# Nanobody recognition of a bacterial phosphoesterase

The target, a bacterial phosphoesterase: MMRIGVLSDTHNNLPDSIPALFDGVDLILHAGDIESPQLLMRLQKVAPVIAVRGNMDPPFTPDPLPRFRMVPLEGKRVLVTHRVGNPKHPPRLLKERLQQVRPDVVVFGHTHHPCNERIGGILFFNPGTAGNMRDGRSLSVGFLEIDDGDIHGGVVYLDRHERF

The starting nanobody, numbered sequentially along its chain: QVQLQESGGGLVQPGGSLTLSCAASGYNFSLYDVGWFRQAPGKENEGVAAIEDDGDTTTYADSVKGRFTISRDNAKDTVYLRMNSLKPEDTAIYYCASAFDIYRPRNTPSYWGQGTQVTVSS

The two are predicted to dock like this:
């Protein structure tokens, strides 16, 4: 069994409970809107981190984050990208990439709304926002688990007493 | 045959304006991000502005934000860079590029123009 921590939309705020929640995961995926390299360094102390660029991340840096990452994990193909639009009607570039790559999972962010739905045989997974409570939304993270050729997602909500 | 052709460069005084155009052909322009890059004499190539395939998501380098505007017209397979309040530091060869990931153009499929010179002379 492989266990993967998933977060997105931290916006330069990483609640202290998140590193503890991810203790023991094999990998961390960050779906964008990080805004701080120090945040990635804190996550890297827990597990290897794969991250993509969100719309709030700086462009044109010497080592820019990619818009898309394709991550092969235990025979599954996990595509990480920040924006998918409507998963039922994905943007043209994403649609073309989905047809070429045929991922098992698309991990995304941007909307700050958790999503854990299979559409067209693909699991669309959004862990919600890990760092931005501005709209009264609860903070959340996600987990992906790969077990015996199957992949499942789960969303874990942070309460106010765990945020520090 | 894929082709990107820049135009609209030239000599302008500080505070002036120019609009660069880049005409694309030989591929499906609407499926690609498009951006402008520049190289000043003796300097590294740097990103200036980008517009993603959705036509709405734009980004700018800090040095040009508020002065430059990128736009695209998918019906004409053309991207534009409107440059206002030009400074001597904006003097460079400007290249348009089309890429699957415009923020990492050297690491994804990409096409580049030959460049157009912009000179801002006081």

All structures and binding outcomes here were computed, not measured.

## D56E, F100Q and Y103Q

By the model's reckoning, the candidate carrying D56E, F100Q and Y103Q was a stronger binder than the starting design. In CDR3, Q103 lay against target R53, P59 and F60 as the tyrosine had, exchanged R67 for P64, and added a hydrogen bond to the F60 backbone. Binder D101 gained a salt bridge to target R53, while binder R104 lost target L65. Q100 only grazed target R67, whereas F100 had rested against L93. Position 56, in CDR2, made no lasting contact either way. The mutations shared the credit, and the candidate became the template, the best design so far.

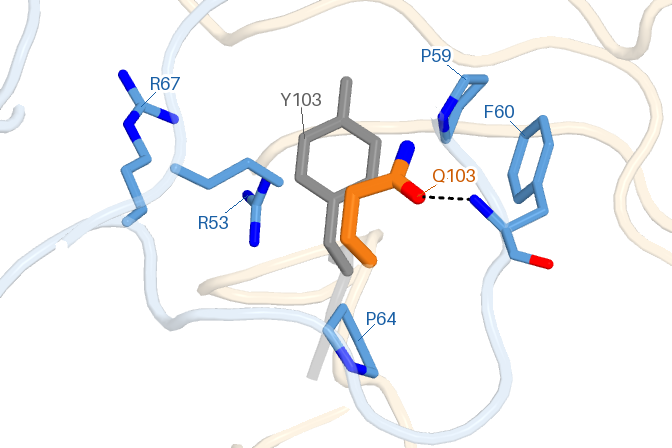
Y103Q with target R53, P59, F60, P64 and R67, showing the old side chain in gray, the new in orange and the target in blue. Only one of the repeated predictions is pictured each time, with dashes for its possible hydrogen bonds; the description keeps to bonds found in a majority of the models.

## D33E

Once D33E was introduced in CDR1, the nanobody was predicted to bind more tightly. Glutamate kept the salt bridge to target R67 and also lay against that residue, probably helped by its extra methylene. This became the template.

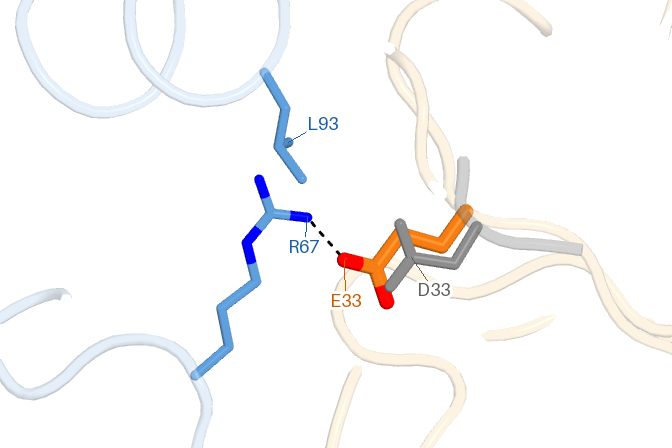
D33E with target R67 and L93.

## L31K, D54Y and T57W

Together, L31K, D54Y and T57W were expected to lower affinity sharply. The candidate had no reliable docked structure and was dropped. In the template, L31 touched target R92 and E96, while D54 formed a salt bridge and T57 a hydrogen bond with target R83. Lost charge pairing or added bulk could have been responsible.

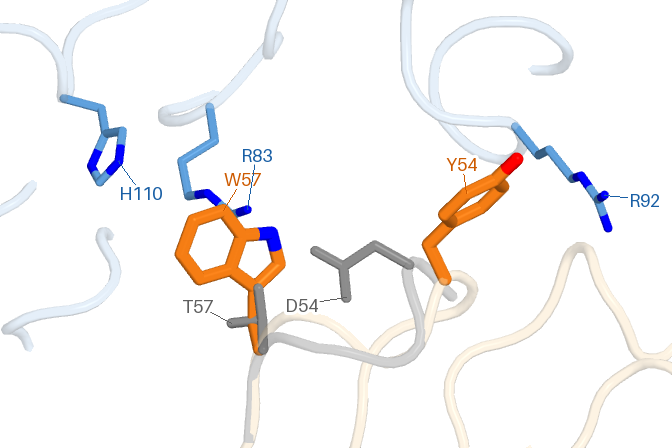
T57W and D54Y overlaid on the earlier pose, with target R83, R92 and H110.

## S30L, D53K and T57L

Our calculations indicated that S30L, D53K and T57L together strongly disfavored complex formation, leaving no dependable pose. The leucines removed hydroxyls that had bonded to target R92 and R83, and lysine reversed a charge that had paired with target R67. The causes could not be separated, and the template stood.

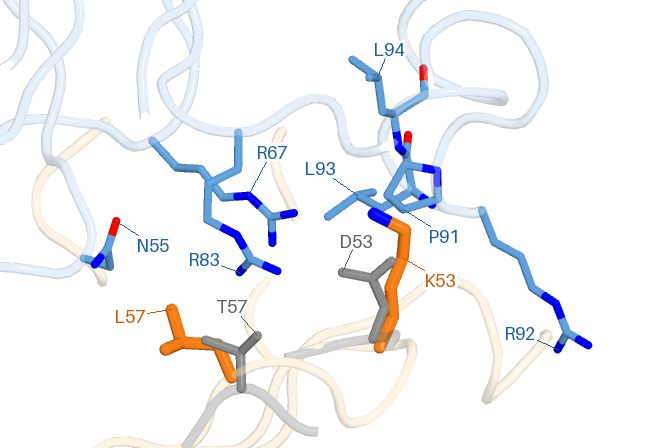
D53K and T57L overlaid on the earlier pose, with target N55, R67, R83, P91, R92, L93 and L94.

## D53N

The model judged the D53N candidate a far weaker binder than the template and could not place it with confidence. In CDR2, D53 had paired with target R67, touched L93 and hydrogen-bonded to the L93 backbone. Asparagine is similar in size but neutral, so the charge appeared essential, and D53 stayed.

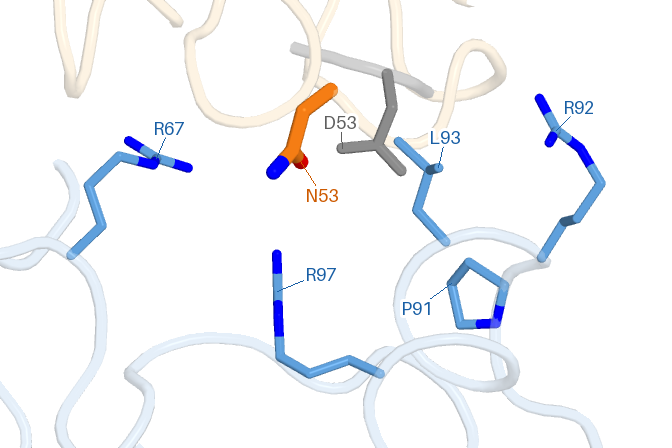
D53N with target R67, P91, R92, L93 and R97.

## L31Y, D54E and T57I

With L31Y, D54E and T57I introduced, predicted binding became much weaker, and no convincing complex emerged. Position 54 remained acidic, but larger side chains now replaced those facing target R92, E96 and R83. Crowding was plausible, though no single mutation could be blamed. None was kept.

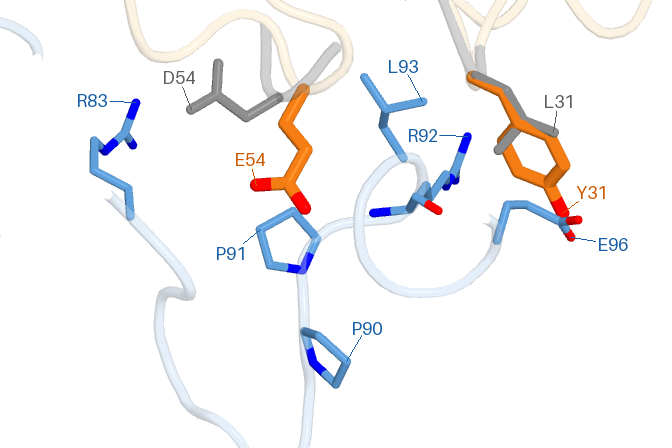
L31Y and D54E overlaid on the earlier pose, with target R83, P90, P91, R92, L93 and E96.

## Q100Y

Q100Y in the binder was expected to lower affinity. The template's glutamine only brushed target L93 and R97. Tyrosine found no stable partner, and binder D53 lost its hydrogen bond to the target L93 backbone, suggesting that the ring disturbed nearby interactions. Q100 was retained.

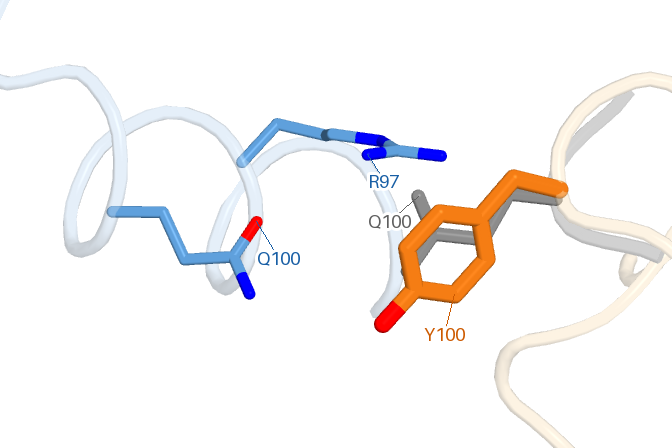
Binder Q100Y with the target's R97 and Q100.

## S30D, T59D and D101T

Calculations indicated that combining S30D, T59D and D101T heavily disfavored association, with no trustworthy pose. Binder S30 had bonded to target R92, T59 had rested on P59, and D101 had engaged R53 and the R67 backbone. Losing the D101 salt bridge or putting charge against proline may have been costly. The template was unchanged.

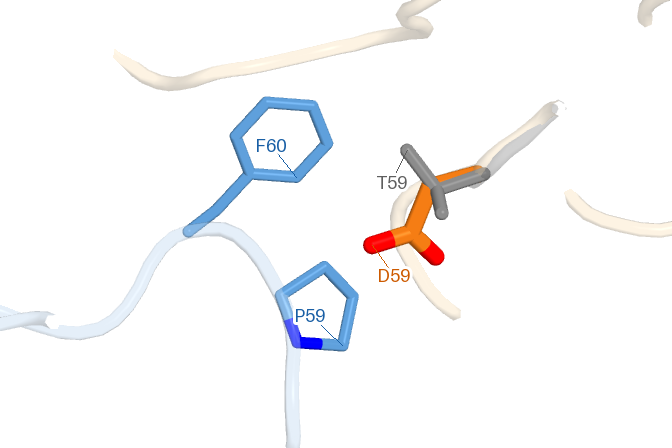
T59D overlaid on the earlier pose, with target P59 and F60.

## A50S

By the model's estimate, the A50S candidate bound far more weakly than the template, and its placement was uncertain. The CDR2 alanine had sat against target F60, a nonpolar contact where a hydroxyl probably lacked a partner. A50 remained.

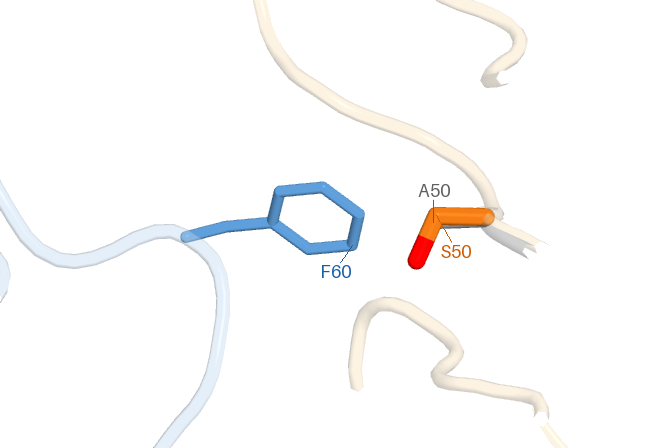
A50S overlaid on the earlier pose, with target F60.

## E52R

Once E52R was introduced, the nanobody became a much weaker binder in the model, without a credible pose. E52 had formed salt bridges with target R67 and R83, so arginine presumably turned attraction into repulsion. The mutation was discarded.

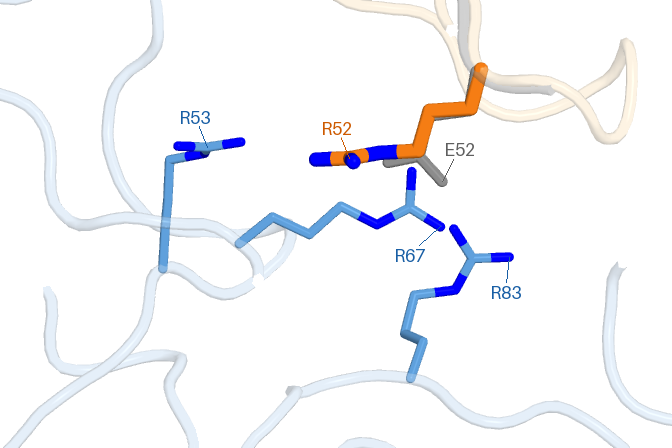
E52R overlaid on the earlier pose, with target R53, R67 and R83.

## Q103Y

The reversion Q103Y was expected to reduce affinity greatly, and it yielded no reliable complex. It removed the glutamine that fitted against target R53, P59 and F60 and bonded to the F60 backbone. Tyrosine had been accommodated in the starting design, so the size of the loss probably depended on the other mutations since adopted. Q103 stayed.

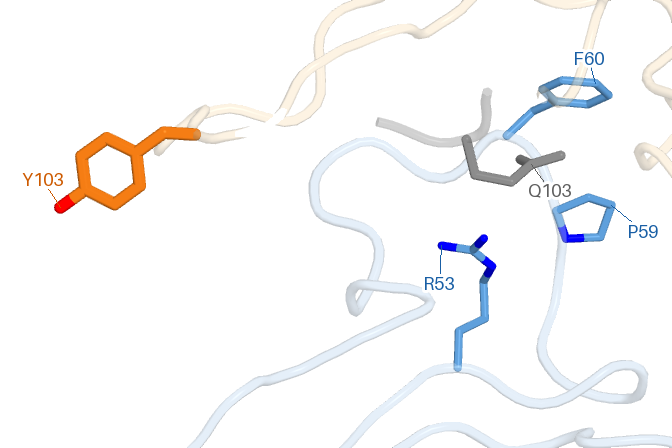
Q103Y overlaid on the earlier pose, with target R53, P59 and F60.

## Q100F

Our calculations showed the reversion Q100F strongly disfavoring the complex, which could no longer be modelled with confidence. Glutamine's faint contacts with target L93 and R97 did not explain this. Like tyrosine, phenylalanine apparently suited this template poorly, although the starting design had tolerated it. Q100 was kept.

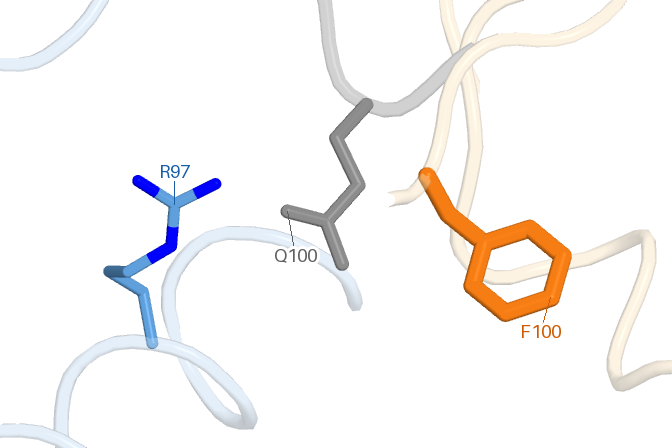
Q100F overlaid on the earlier pose, with target R97.

## R104I

The model rated the R104I candidate a far weaker binder and found no secure pose. This CDR3 arginine had lain along target P64 and P66 and hydrogen-bonded to the P64 backbone. Isoleucine probably lacked both the reach and the polar groups required, and it was rejected.

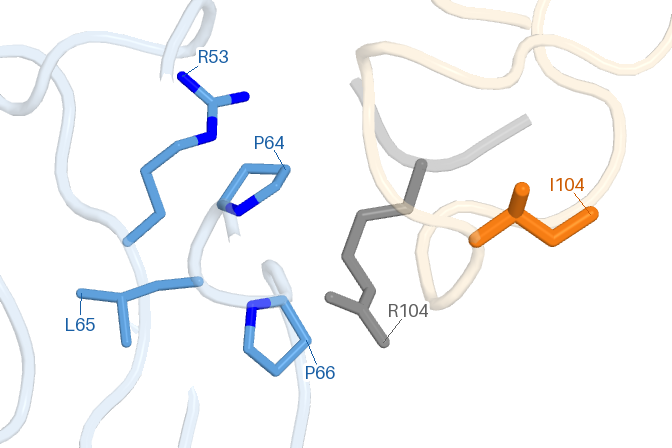
R104I with target R53, P64, L65 and P66.

## T57V

With T57V in CDR2, the nanobody was predicted to become a tighter binder. Valine gave up threonine's hydrogen bond to target R83 but stayed against that residue. Binder E52 now also lay closely against target R67, and binder D54 reached P91. Shape seemed to matter more here than the hydroxyl, and the candidate became the template.

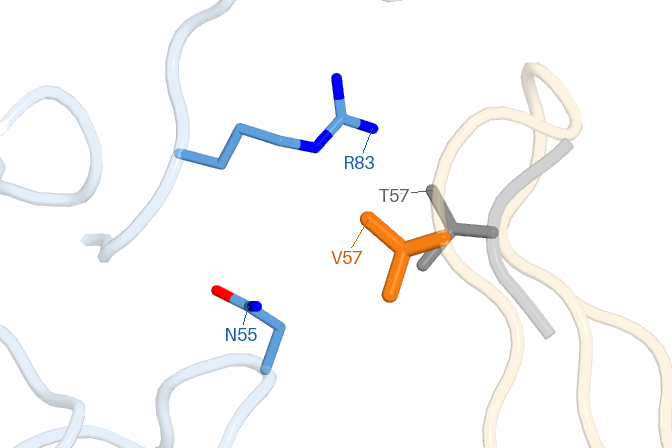
T57V with target N55 and R83.

## S30T

S30T was expected to leave affinity about the same. Threonine preserved serine's hydrogen bond to target R92 but lost the close packing against it. The added methyl brought no evident benefit, so S30 remained.

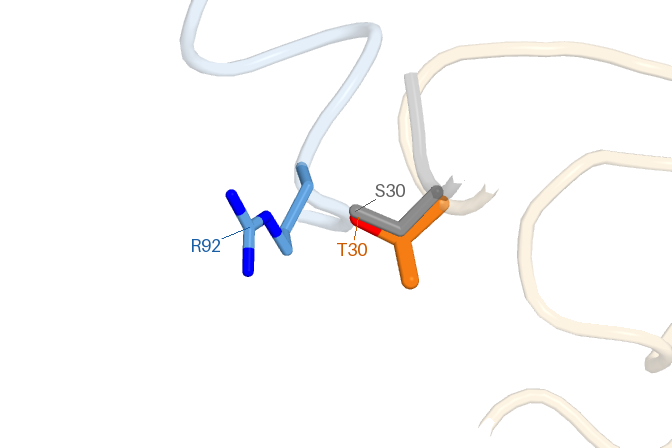
S30T with target R92.

## The final design

The best design carried D33E, D56E, T57V, F100Q and Y103Q and was predicted to bind far more strongly than the start, with a confidently modelled interface.

Its sequence: QVQLQESGGGLVQPGGSLTLSCAASGYNFSLYEVGWFRQAPGKENEGVAAIEDDGEVTTYADSVKGRFTISRDNAKDTVYLRMNSLKPEDTAIYYCASAQDIQRPRNTPSYWGQGTQVTVSS

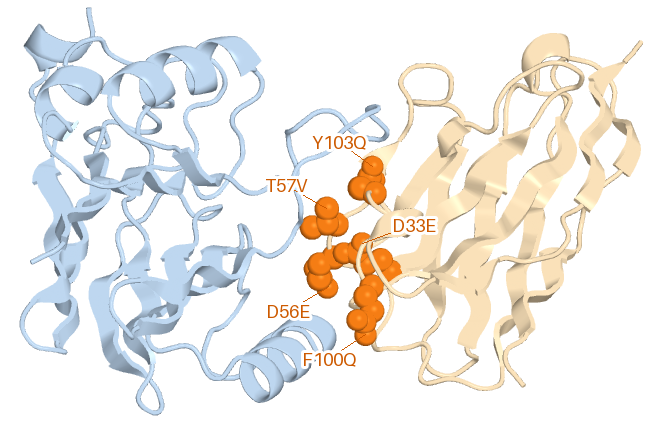
The final complex, with the target pale blue, the binder pale orange and the mutated side chains as orange spheres.

## What the target wants

The predictions favored acidic binder residues facing the target's arginines: E33, E52 and D53 at R67, E52 and D54 at R83, and D101 at R53. Near target P59 and F60, they favored nonpolar contact from binder A50 and framework F37, alongside T59 and the backbone-bonding Q103. Binder R104 suited target P64 and P66, compact V57 suited R83, and L31 with a small hydroxyl residue at 30 suited R92.

The calculations argued against neutralizing binder D53, reversing the charge at 52, adding a hydroxyl at 50, replacing R104 with isoleucine, or placing aromatic rings at 100 or 103 in the improved design. Larger residues at 31, 54 and 57 fared poorly only in combinations, so their individual effects remained unresolved.